Designing a minibinder against a GyrI-like protein

The starting design is a 65-residue minibinder with three helices, set against a GyrI-like domain-containing protein from Balneolaceae. Its third helix makes most of the contacts, lying along a largely hydrophobic surface with charged edges. All structures and outcomes here are computed predictions, and none has been checked by experiment.

Target sequence: MEIIQKEAFWITGFEVQATFKQLWNRMPEEWDRLFAKADLIHSRKTDTFMDISFGKNQYGIYTQFIGAAVSGSEGVVPEGMQRIEISAMECLHHQHTGPLEDIADTFGKMYDWAKENDINTGEFKIDEGYTPEKMNPLMSYILKFYLSRVNKIN

Starting binder: MLTEKEVKEKLDEVFKSFAESIDKDKDKFVSDVDKIFDGQEFDDEFESLISVFINALIFKYLINQ

The first variant has serine in place of Asp23, asparagine in place of Asp34, isoleucine in place of Leu49 and lysine in place of Ser51. Replaced residues are always the binder's, and their partners the target's. Asp23 has no steady partner, Asp34 pairs with Lys21, Leu49 touches Phe107 and Tyr111, and Ser51 hydrogen-bonds to Ser53 and Lys125. Is binding predicted to strengthen or weaken? Neither, and the starting design stays. The new lysine hydrogen-bonds to the target's Gln64, but the salt bridge to Lys21 is gone, so gains and losses may cancel.

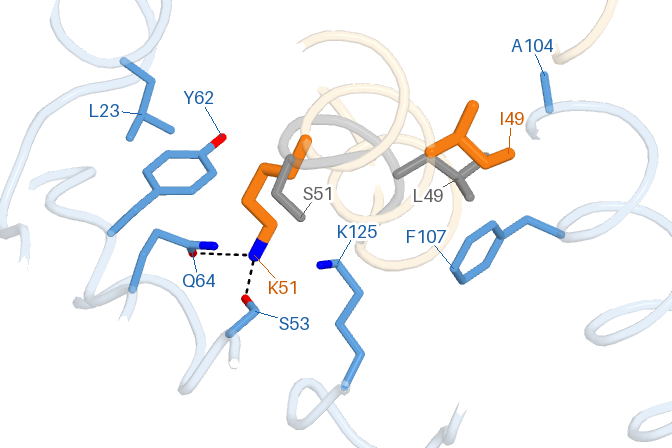
Lysine in place of Ser51 and isoleucine in place of Leu49, near the target's Gln64, Phe107 and Lys125, with old side chains gray, new ones orange and target residues blue. Dashes in these pictures mark polar contacts in a single prediction; the discussion ignores those that don't recur across predictions.

Next, leucine goes in place of both Val14, which touches the target's Trp24, and Ser48, which hydrogen-bonds to its Tyr111. Will the target be held less tightly? Yes, the prediction says, and the binder finds no reliable placement. Leucine cannot make serine's hydrogen bond, and extra bulk could crowd either site.

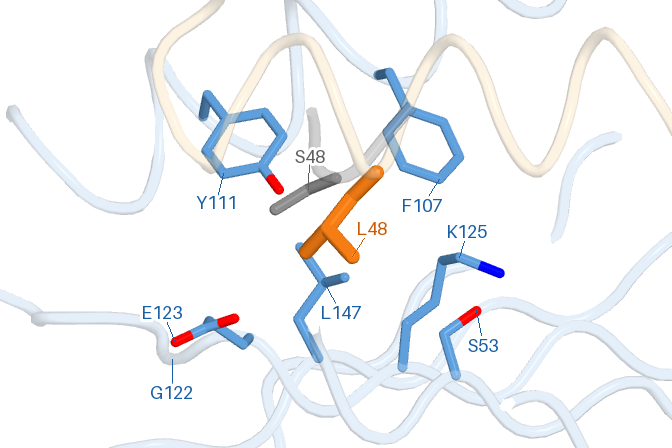
Leucine in place of Ser48, with the target's Phe107, Tyr111 and Lys125.

Consider alanine in place of Lys8, which pairs with the target's Asp105, and aspartate in place of Ile54, which rests on its Leu23, Trp24 and Met27. Does predicted affinity go up or down? Far down, leaving the pose uncertain. Burying a short, charged side chain against hydrophobic residues is probably costly, and a salt bridge is removed too.

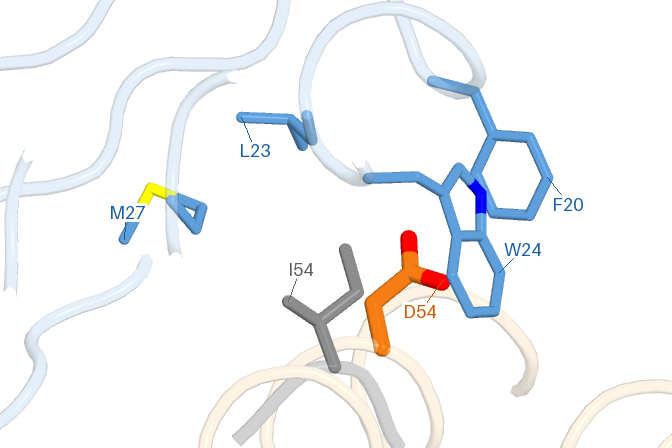
Aspartate in place of Ile54, with the target's Leu23, Trp24 and Met27.

Now take asparagine in place of Asp34, tyrosine in place of Glu47 and methionine in place of Ser51. These replace salt bridges to the target's Lys21 and Lys56 and hydrogen bonds to its Ser53 and Lys125. Does the target get a stronger partner? Yes, as modelled, and this becomes the best design so far. The tyrosine lies against the target's Leu23 and Tyr62 and hydrogen-bonds to Gln64, the methionine reaches Met27, and the asparagine makes little contact. Broader packing seems to outweigh the lost polar bonds.

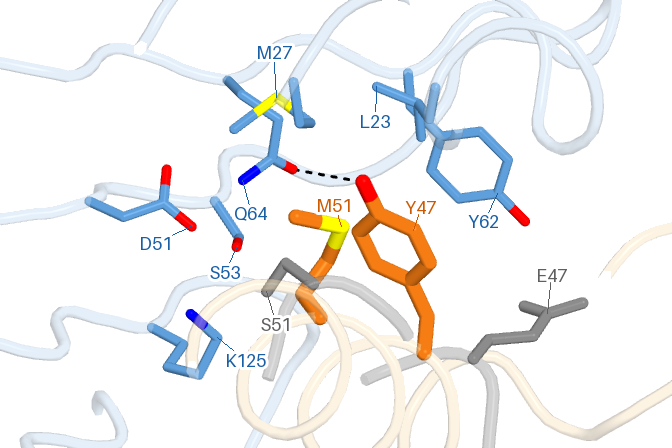
Methionine in place of Ser51 and tyrosine in place of Glu47, with the target's Leu23, Met27, Tyr62 and Gln64.

Building on that, try leucine in place of Phe29, glycine in place of Tyr47, lysine in place of Asn55 and alanine in place of Leu62. Phe29 touches the target's Trp24, Tyr47 its Tyr62 and Leu62 its Pro28, while Asn55 hydrogen-bonds to Trp31, Asp51 and Asp127. Does this qualify as an improvement? It does not; predicted binding falls sharply, with no trustworthy pose. Three side chains shrink, and lysine may fit poorly where asparagine sat, despite the nearby acids.

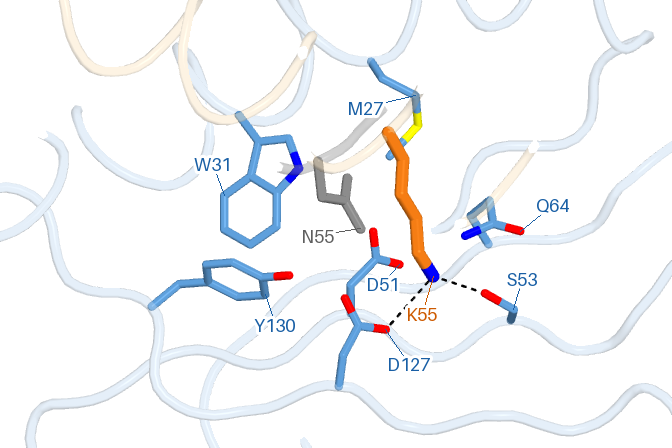
Lysine in place of Asn55, with the target's Trp31, Asp51 and Asp127.

Another variant has valine in place of Lys26, which bonds to the target's Asn25 and Glu29, and arginine in place of Ile54, which touches its Trp24. Should it bind worse? No, it is expected to bind far better, and both substitutions are carried forward. The valine has no steady partner, while the arginine spans the target's Leu23, Trp24 and Met27. Unlike aspartate, arginine has a long stem that may pack while keeping its charge exposed, though either substitution could be responsible.

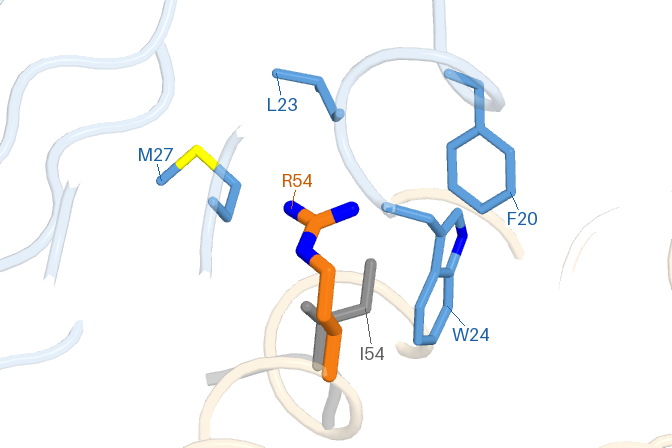
Arginine in place of Ile54, with the target's Leu23, Trp24 and Met27.

Suppose we put isoleucine in place of Val33, leucine in place of Ala56 and tyrosine in place of Phe59. Val33 touches the target's Trp24, Ala56 its Leu100 and Ile103, and Phe59 its Trp31, Phe35 and Tyr130. Is binding predicted to strengthen or weaken? To weaken greatly, with no dependable placement. All three side chains grow, which suggests crowding.

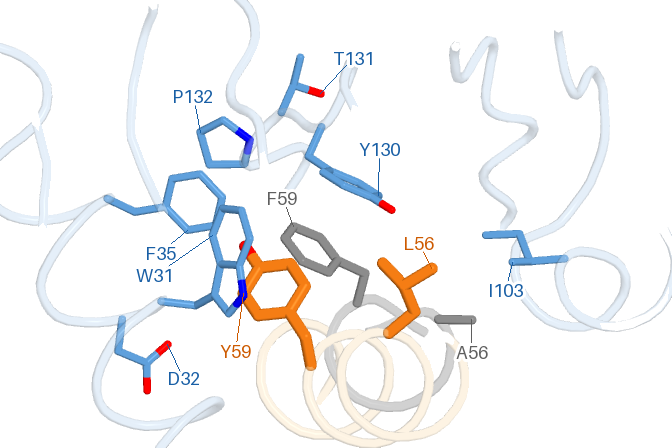
Tyrosine in place of Phe59 and leucine in place of Ala56, with the target's Trp31, Phe35, Ile103 and Tyr130.

Next come leucine in place of Ile50, which touches the target's Phe20 and Trp24, and glutamate in place of Met51, now against its Tyr62. Will the target be held less tightly? Yes, much less in the prediction, and the pose is unresolved. Binder position 51 has accepted serine, lysine and methionine, so negative charge may be the trouble, though the leucine could contribute.

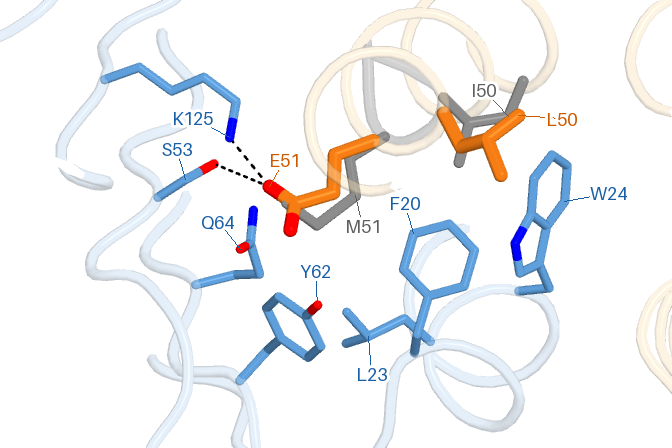
Glutamate in place of Met51 and leucine in place of Ile50, with the target's Phe20, Trp24 and Tyr62.

Near the binder's end, glycine goes in place of Leu62, which rests on the target's Pro28, and of Gln65, which grazes its Lys134. Does computed affinity go up or down? Steeply down. The glycines only brush the target, although the binder's Ile63 now meets Pro28. Losing the leucine's packing and loosening the helix end are both plausible causes.

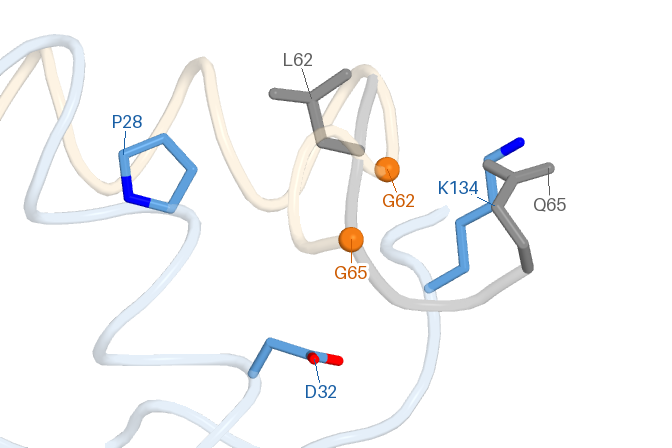
Glycine in place of Leu62 and Gln65, with the target's Pro28, Asp32 and Lys134.

Take methionine in place of Ile58, which touches the target's Met27, Pro28 and Trp31, and leucine in place of Phe59, which touches its Trp31, Phe35 and Tyr130. Is this a stronger partner? No, a weaker one, by prediction. The methionine misses Met27, and the leucine meets the target's Leu100 and Tyr130 but leaves Trp31 and Phe35. The aromatic pocket appears less well filled.

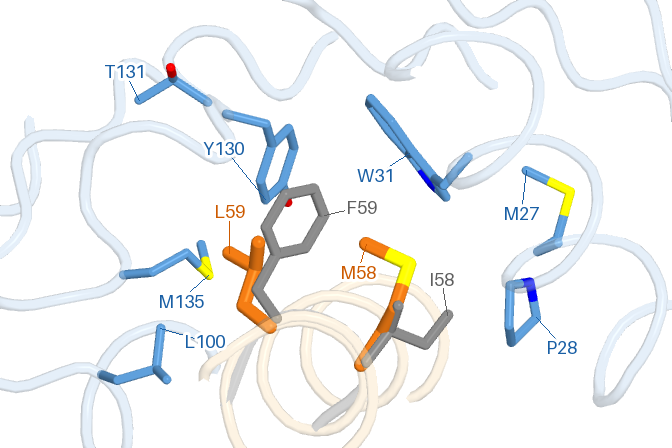
Leucine in place of Phe59 and methionine in place of Ile58, with the target's Met27, Trp31, Leu100 and Tyr130.

Now try tyrosine in place of both Leu11 and Glu45, leucine in place of Tyr47 and tryptophan in place of Gln65. Leu11 touches the target's Trp24, Glu45 pairs with Lys115, Tyr47 now rests on Phe20, and Gln65 skims Lys134. Does this count as progress? It does not; modelled binding drops heavily and no pose is convincing. A salt bridge and an interface ring are removed while bulk is added elsewhere, so no single cause stands out.

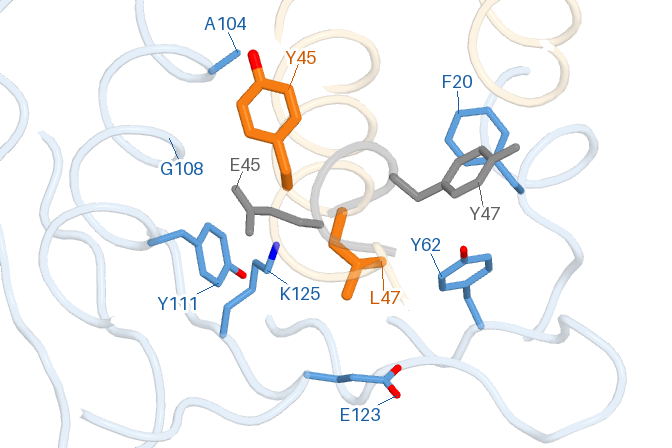
Tyrosine in place of Glu45 and leucine in place of Tyr47, with the target's Phe20, Tyr62 and Tyr111.

The following variant has isoleucine in place of both Leu49 and Arg54, histidine in place of Phe53 and methionine in place of Phe59. Leu49 and Phe53 touch the target's Ala104, Arg54 spans Leu23, Trp24 and Met27, and Phe59 sits among Trp31, Phe35 and Tyr130. Should it bind worse? No, it is predicted to bind better, and becomes the best design so far. The binder's Ile49 reaches Phe107, Gly108 and Tyr111, His53 keeps Ala104, and Ile54 retains Trp24. Flexible methionine keeps the aromatic partners that leucine lost. Better fit may explain the gain, though Ile49 also appeared in a neutral variant, and arginine is evidently dispensable here.

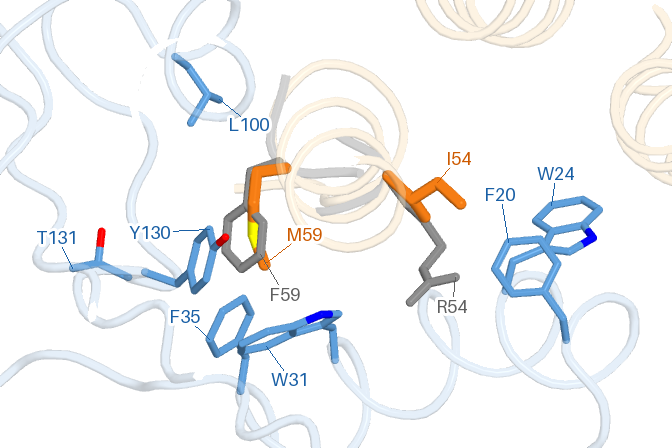
Methionine in place of Phe59 and isoleucine in place of Arg54, with the target's Trp24, Trp31, Phe35 and Tyr130.

From there, consider glutamine in place of Glu45, proline in place of Asn55 and valine in place of Leu62. Glu45 pairs with the target's Lys115, Asn55 bonds to Trp31, Asp51 and Asp127, and Leu62 covers Pro28. Is binding predicted to strengthen or weaken? To weaken severely, without a credible pose. Proline is the likeliest cause, since it disrupts helices and cannot make asparagine's hydrogen bonds.

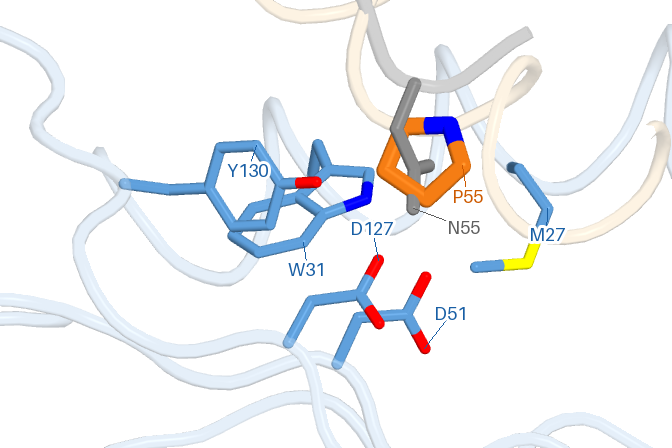
Proline in place of Asn55, with the target's Trp31, Asp51 and Asp127.

Next are tyrosine in place of both Phe29 and Lys60, alanine in place of Val33 and isoleucine in place of Val52. Phe29 and Val33 touch the target's Trp24, Lys60 pairs with Glu101, and Val52 nestles among residues including Ile103, Phe107 and Phe145. Will the target be held less tightly? Yes, far less, as computed. The Glu101 salt bridge and the Phe145 contact disappear, but most packing persists, so the contacts hardly explain so large a drop.

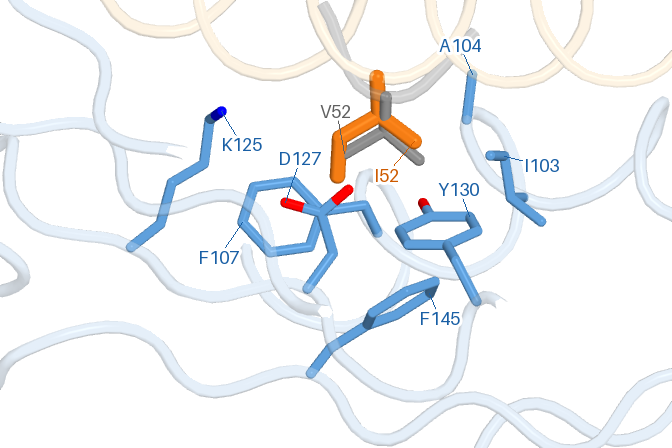
Isoleucine in place of Val52, with the target's Ile103, Phe107 and Phe145.

Try histidine in place of Phe42, aspartate in place of Glu45, alanine in place of Val52 and leucine in place of Ile63. Phe42 touches the target's Phe20, Glu45 pairs with Lys115, Val52 fills the pocket by Phe107, and Ile63 lies on Trp31, Asp32 and Phe35. Does predicted affinity go up or down? Down. The aspartate and leucine keep those partners, but the histidine leaves Phe20, the alanine retains only Ile103 and Phe107, and the binder's Asn55 loses its bond to Asp127. An underfilled pocket probably contributes.

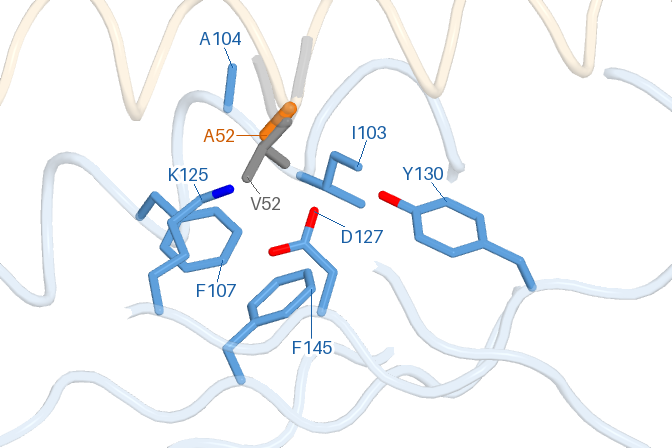
Alanine in place of Val52, with the target's Ile103, Phe107, Asp127 and Phe145.

Take serine in place of both Asp12 and Lys35, and leucine in place of Gly39, none of which steadily touches the target. Is this a stronger partner? No, an equivalent one in the prediction, so it is not carried forward. The new residues also stay off the target, which likely explains the indifference.

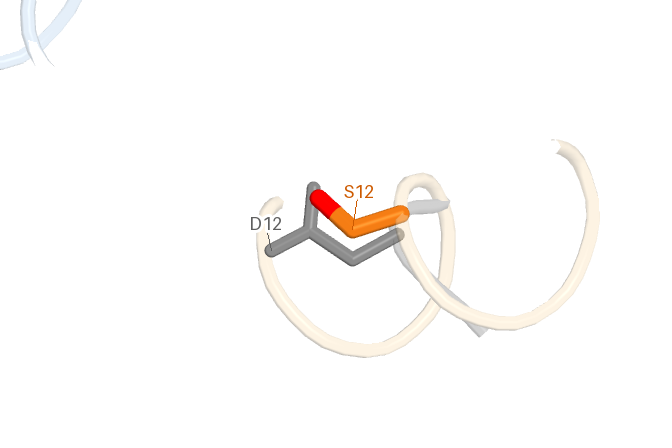
Serine in place of Asp12, with no target residue close enough to be drawn.

The best design overall is predicted to bind far better than the start, in a well-defined pose. It carries Val26, Asn34, Tyr47, Ile49, Met51, His53 and Met59, with Ile54 restored.

Final binder: MLTEKEVKEKLDEVFKSFAESIDKDVDKFVSDVNKIFDGQEFDDEFYSIIMVHINALIMKYLINQ

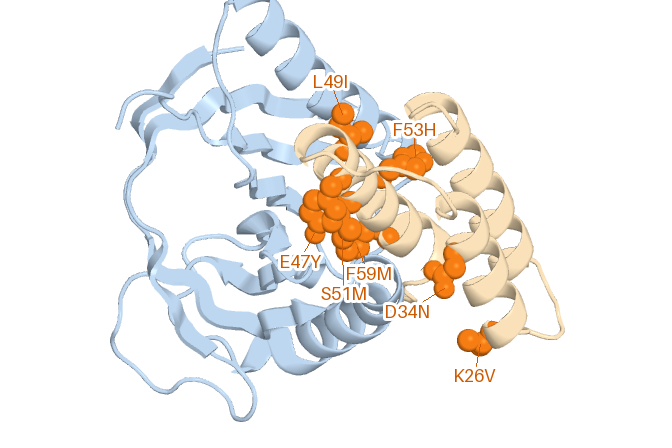
The whole final complex, with the target pale blue, the binder pale orange and side chains that differ from the start as orange spheres.

Because substitutions came in groups, the lessons for single positions are inferences. The predictions favor a third helix with tyrosine at binder position 47 and methionine at 51 by the target's Phe20 and Leu23, isoleucine or arginine at 54 against Trp24, and methionine or phenylalanine at 59 among Trp31, Phe35 and Tyr130. They favor keeping the binder's snug Val52 and small Ala56, and its hydrophobic Ile58 and Leu62 over the target's Pro28. Polar anchors matter too: the binder's Asn55 bonds to Trp31, Asp51 and Asp127, Ser48 to Tyr111, and the charges at 45 and 60 to Lys115 and Glu101. The predictions argue against acidic residues at binder positions 51 and 54, proline or glycine in the main binding helix, and changes in size where the fit is already close.